Designing a minibinder against an archease domain protein

The target is an archease domain-containing protein from Ignavibacteria, and the binder is a helical protein of 66 residues.

Target sequence: MSWEYNFLDHTADIAVDIKADTLDELFMASAYSWRDYISDDDNSFSSEKHLLDLSENNLEVLLVSFLSELNFLYQSESWMMDKVNSLIITEKNDSWNLNAEILGQSFNRKEMNLKTEIKAITYHQMEIKEQQGRFSTRIVFDI

Starting binder: MRFFSSSSKDLRRIAFRLIQQFHSYRKYIKENGGNSEEFERFAEELEILVEYTNDDRIRYIFDRFR

Computed backbone of the complex, before any changes:
């Protein structure tokens, strides 16, 4: 299992390059890059579960949908993911499905040490590519 | 995202997703020009949905992101 993400300098937005050995790991690394950006807090004891079951017509839309769900839970529901416990990407006919169990916990916004907020997950420069047995993409977060 | 659920959480999710799209669309128009009438109509429809959620956090997010 091998994946990585690297934040890039960007004048107006935050860009991150994701690389991984599998699609599952690409999505996991993408979630962790989002988590790393929104907060420095280490909540290693988080135990609240959310189960996700998402379907989209292509992988890029699925990735945006996944990250947008994390951002929704964070922004609207005051629940922050800390760990992807399991995540599986499957292709069925002309659609892609994500099943994931994520762990986190509810928080009080006044008590959390939060960096900044992501206002949107964008398709800008996003292209999930497979080269030499590895997957990669860029993600641009609007801040 | 699916709209089969009638829960208030599903409504908030839909509103939140549209608020994100609204923010991105405004940024696109600022950078590239665009149809201001279409943008204003989107803003009006989104505000109606935000009010329909009857949720202070969603209203706060909309006000901050627009």
């Amino acid at each position: 299992m091998s994946w990585e993400y690297n934040f890039l300098d960007h004048t107006a937005d935050i860009a991150v390059d994701i690389k991984a050995d599998t699609l599952d790991e690409l999505f996991m690394a993408s979630a962790y890059s989002w988590r790393d950006y929104i907060s420095d807090d280490d909540n290693s004891f988080s135990s609240e579960k959310h189960l996700l079951d998402l379907s989209e017509n292509n992988l890029e839309v699925l990735l945006v949908s996944f990250l947008s769900e994390l951002n929704f839970l964070y922004q609207s529901e005051s629940w922050m993911m800390d760990k992807v416990n399991s995540l599986i990407i499957t292709e069925k006919n002309d659609s892609w499905n994500l099943n994931a169990e994520i762990l986190g916990q509810s928080f009080n916004r006044k008590e959390m040490n939060l960096k900044t907020e992501i206002k949107a997950i964008t398709y800008h420069q996003m292209e999930i590519k497979e080269q030499q047995g590895r997957f990669s993409t860029r993600i641009v977060f609007d801040i | 995202m699916r709209f089969f659920s009638s829960s208030s959480k599903d409504l908030r999710r839909i509103a939140f997703r549209l608020i994100q799209q609204f923010h991105s669309y405004r940024k696109y128009i600022k950078e590239n020009g665009g149809n201001s009438e279409e943008f204003e109509r989107f803003a009006e429809e989104l505000e109606i949905l935000v009010e329909y959620t009857n949720d202070d956090r969603i209203r706060y997010i909309f006000d901050r992101f627009r």

The site spans a target helix bearing S68, E69, F72 and Q75, plus nearby strand and loop residues including K119, A120 and D142. The binder faces it with helices 1 and 3. All structures and binding changes here are computed rather than measured. Each variant is compared with its parent, the best design so far.

Would you expect M1->R with R12->H to help the binder engage the target? No, predicted binding is far weaker, with no reliable placement of the binder. Binder M1 has no stable target contact, whereas R12 lies against target F72 and forms a salt bridge with E77. A shorter, mostly neutral histidine probably cannot replace it, though the mutations are not tested separately.

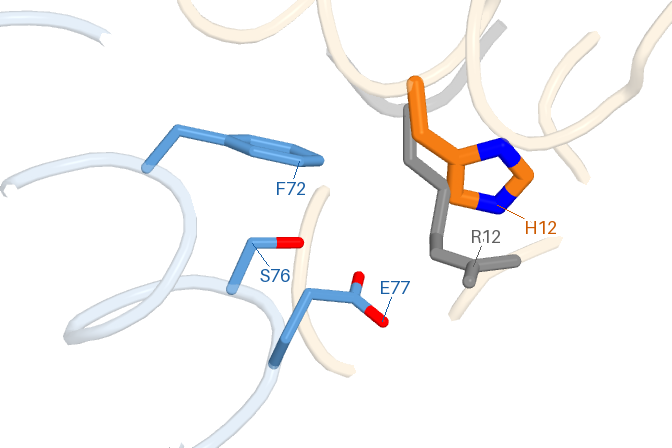
R12->H near target F72, S76 and E77, with the old side chain gray, the new one orange and target residues blue. Each close-up shows one of several predicted models, with close polar atoms joined by dashes; the text counts only contacts that most of the models share.

Is the variant with K9->E and R12->M a downgrade from the parent? Yes, a large predicted downgrade, again without a trustworthy bound structure. Binder K9 and R12 both meet target F72 and E77. Removing two positive charges and adding a negative one beside E77 plausibly disrupts this patch.

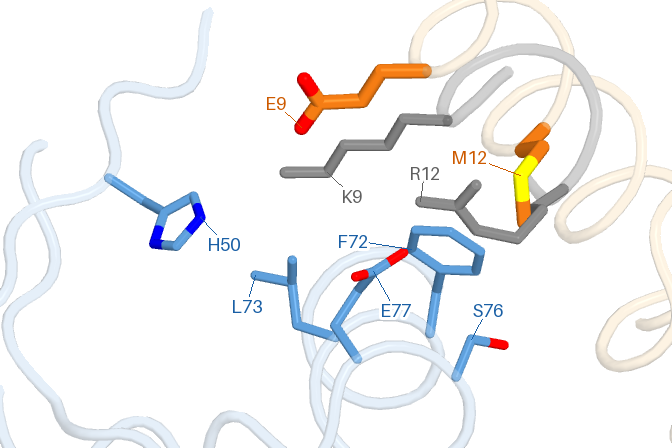
K9->E and R12->M near target H50, F72 and E77.

Claim: the Q20->E variant and the parent should bind about equally. True or false? False; the variant is predicted to bind better and becomes the parent. On helix 1, residue 20 keeps touching target A120 but switches its hydrogen bond from N71 to S68, whose hydroxyl may suit a carboxylate. Binder H23 also takes over from S24 in hydrogen bonding to target D142.

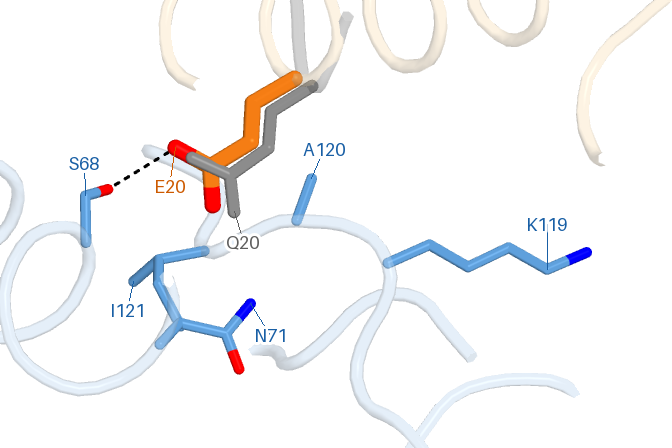
Q20->E near target S68, N71 and A120.

Is R17->Y with I61->M harmful or helpful to the complex? Very harmful, by prediction. Binder residue 17 trades its salt bridge with target E69 for a hydrogen bond and packing. On helix 3, I61 touches target Q75 and S76, but methionine keeps only Q75. Binder H23 and K27 also lose bonds to target D142. This pair alone cannot show which mutation is responsible.

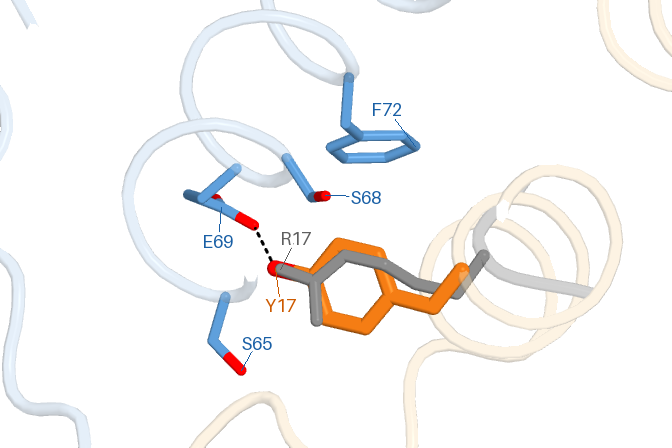
R17->Y near target S65, S68 and E69.

True or false: F16->H with I58->Q would boost predicted affinity. False; it falls steeply, and the binder finds no convincing position. Binder F16 nestles against target N71, F72 and Q75, while I58 only grazes S76. A smaller, polar ring at 16 may pack poorly, but losing hydrophobic I58 could also unsettle the fold.

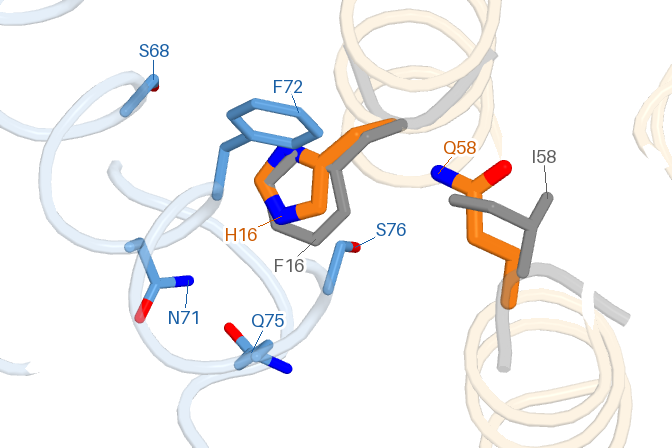
F16->H and I58->Q near target N71, F72, Q75 and S76.

Would you expect R13->Y to help engagement? No, it is predicted to hinder it greatly. Tyrosine still touches target E69 and F72, but a hydrogen bond replaces the salt bridge to E69. Binder R17 loses its own bridge to E69, and K9 loses contact with target F72. Arginine at 13 thus seems to support its neighbours too.

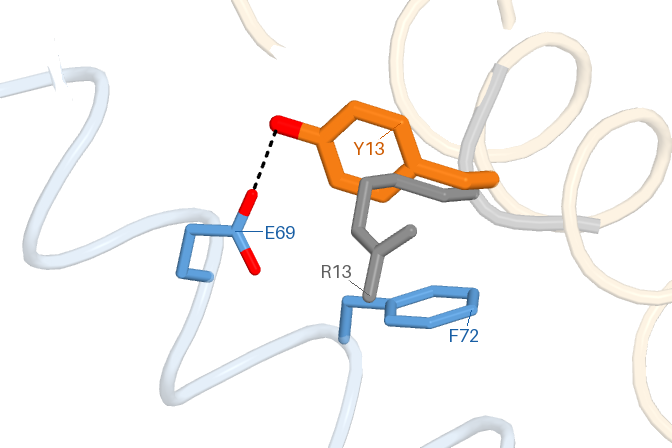
R13->Y near target E69 and F72.

Should L46->V with F65->V count as a downgrade? No, it is a predicted upgrade, and both mutations join the parent. Binder residue 46, on helix 2, has no lasting target contact either way, and V65 rests against target K119 as phenylalanine does. The contacts do not explain the gain.

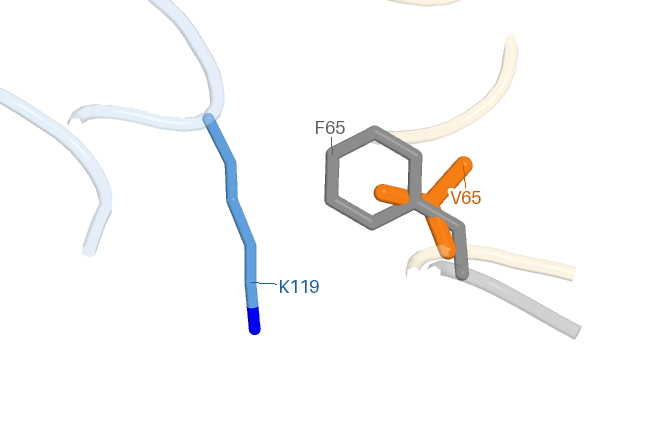
F65->V near target K119.

Claim: the F16->W variant should bind about as well as the parent. True or false? False; it is predicted to bind far worse. Tryptophan keeps the contacts with target N71, F72 and Q75 and adds hydrogen bonds to S68, while binder R17 loses one to the backbone of target S65. The larger ring may nudge helix 1 out of place, despite the added bonds.

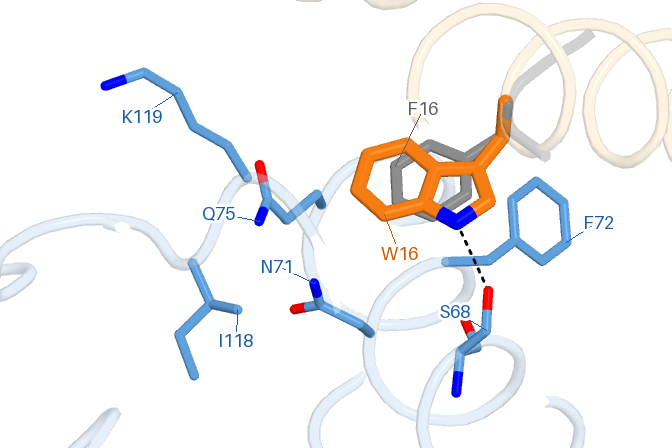
F16->W near target S68, N71, F72 and Q75.

Is E20->I with I61->A harmful or helpful? Very harmful in the prediction, which yields no dependable complex. Isoleucine cannot make binder E20's hydrogen bond to target S68, and alanine offers less surface than I61 for target Q75 and S76. Either loss could matter.

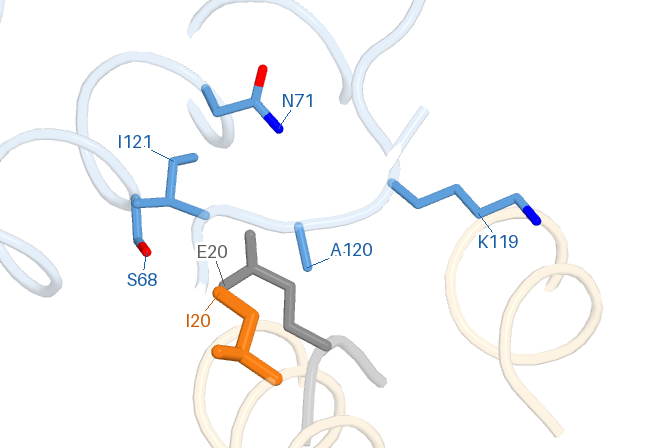
E20->I near target S68, N71 and A120.

True or false: R17->Y alone would raise predicted affinity. False; it stays about level, and the parent is kept. Arginine's salt bridge to target E69 and hydrogen bond to the S65 backbone give way to packing on S68 and E69 and a hydrogen bond to E69. Binder E20 gains a hydrogen bond to target N71. This even trade points to I61->M in the earlier pair, although the parent has since changed.

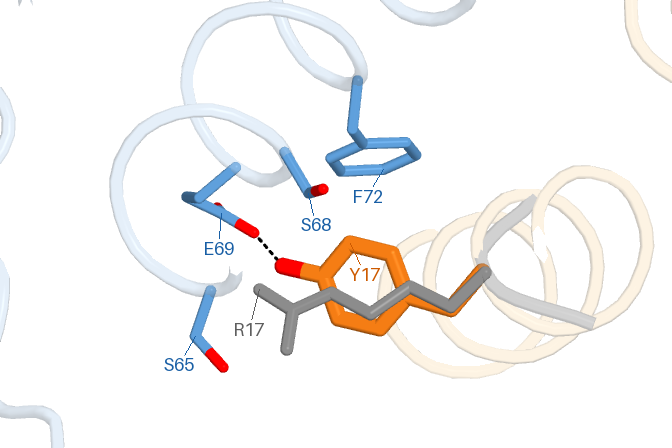
R17->Y near target S65, S68 and E69.

Would you expect K9->L with E20->R to help engagement? No, modelled binding is much poorer. Binder L9 still meets target F72 and E77 but lacks lysine's hydrogen bond to H50. Binder R20 bonds to target S68 yet leaves A120, and R17 loses its bonds to target S65 and E69. A long, positive side chain at 20 may sit badly beside binder R17.

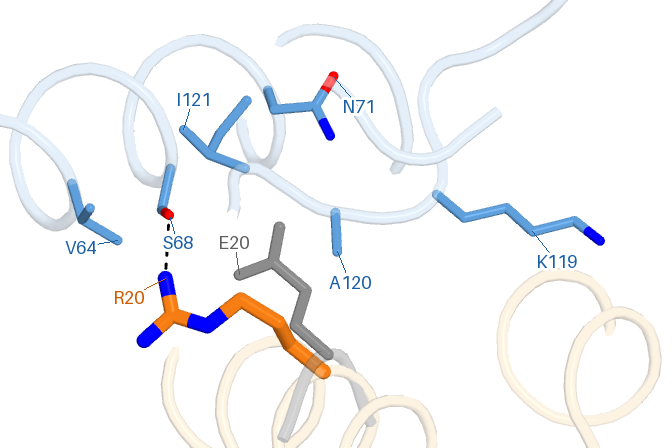
E20->R near target S68, K119 and A120.

Is K9->I with R17->Y a downgrade? No, the prediction is essentially a lateral move, so the parent stays. Binder I9 gives up the hydrogen bond to target H50 but retains F72 and E77, and Y17 again packs and hydrogen bonds at target E69. Position 9 apparently tolerates a hydrophobic residue, making E20->R the likelier culprit in the previous variant.

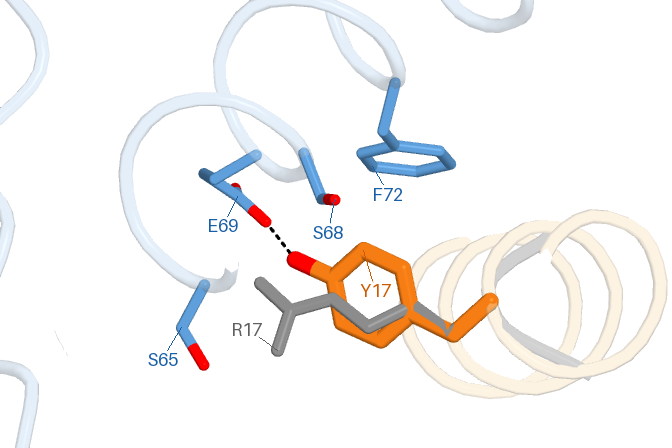
R17->Y near target S65, S68 and E69.

Claim: the variant with E20->Q and R64->G should match the parent. True or false? False; it is predicted to bind worse. Binder Q20 keeps target S68 and A120. On helix 3, glycine loses R64's hydrogen bond to target Q75 and salt bridge to E117, merely brushing K119, and it may loosen the helix. Since glutamate outperformed glutamine earlier, both mutations may contribute.

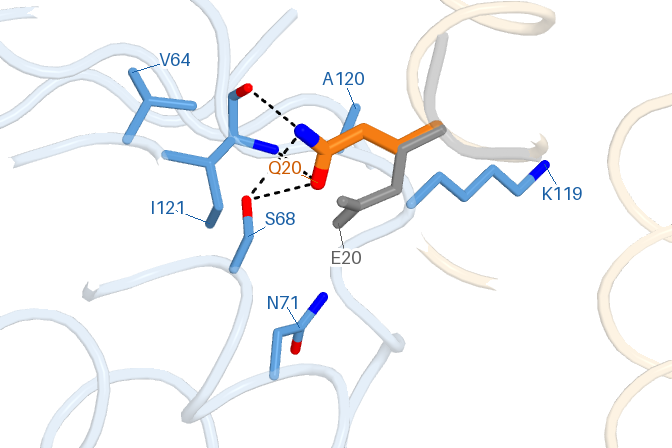
E20->Q near target S68, N71 and A120.

Is I61->F harmful or helpful? Harmful, according to the prediction. The ring keeps target Q75 but exchanges S76 for K119. Binder R57 loses a salt bridge to target E117, and R64 and R17 lose hydrogen bonds to target Q75 and S65. Isoleucine's compact, branched shape seems to seat helix 3 better.

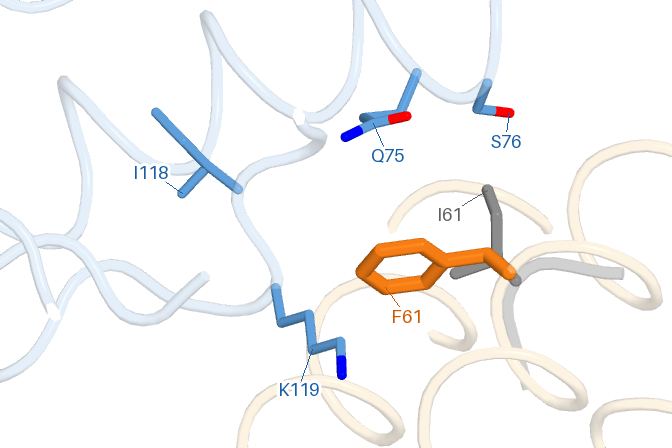
I61->F near target Q75, S76 and K119.

True or false: S24->L with D55->S would boost predicted affinity. True, it goes up, and both mutations are carried forward. Binder S24 scarcely reaches target A120, whereas leucine packs against it, a natural hydrophobic match. Binder loop residue 55 has no persistent target contact before or after. The new packing is a plausible cause, but neither mutation is tested alone.

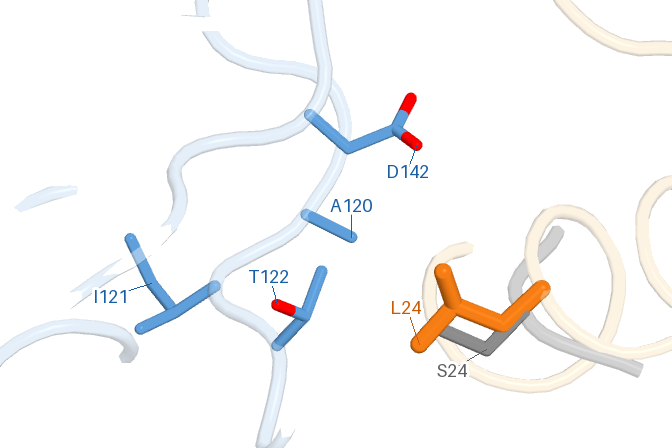
S24->L near target A120, I121 and T122.

Would you expect R17->Y to help this new parent engage the target? No, predicted engagement seems unaffected, and arginine stays. Both side chains touch target S68, and tyrosine's packing and hydrogen bond at E69 again appear to offset the lost salt bridge.

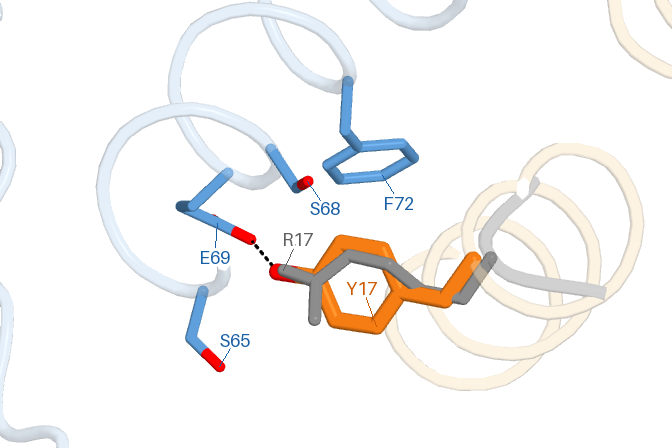
R17->Y near target S65, S68 and E69.

The best design overall carries Q20->E, S24->L, L46->V, D55->S and F65->V. It is predicted to bind far better than the starting binder, with a confidently modelled interface.

Final binder: MRFFSSSSKDLRRIAFRLIEQFHLYRKYIKENGGNSEEFERFAEEVEILVEYTNSDRIRYIFDRVR

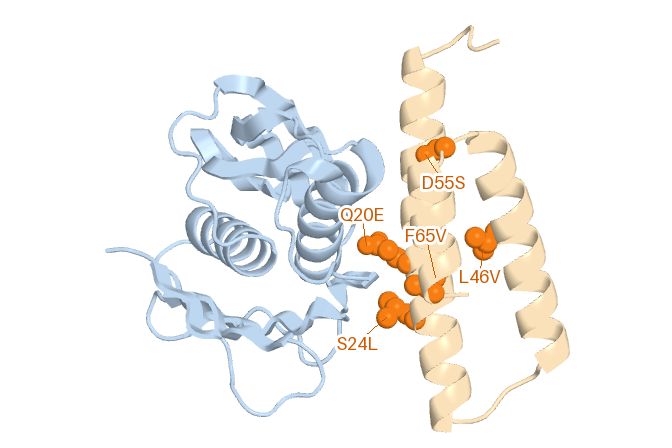
The final complex, with the target pale blue, the binder pale orange and side chains that differ from the start as orange spheres.

For this target, the predictions favor a helix 1 with arginines at 12 and 13, which flank target F72 and pair with E77 and E69. They favor phenylalanine at 16 against target N71, F72 and Q75, glutamate at 20 beside S68, and probably leucine at 24 against A120. Binder H23 and K27 supply polar partners for target D142 but are never varied. On helix 3, they favor isoleucine at 61 against target Q75 and S76 and probably arginine at 64 for E117, with valine sufficient at 65. Binder position 17 accepts arginine or tyrosine, and position 9 appears to accept isoleucine.

The predictions argue against tyrosine at binder position 13 and larger rings at 16 or 61. Less certainly, because the evidence comes from paired mutations, they disfavor removing R12, histidine at 16, isoleucine or arginine at 20, methionine or alanine at 61, and glycine at 64.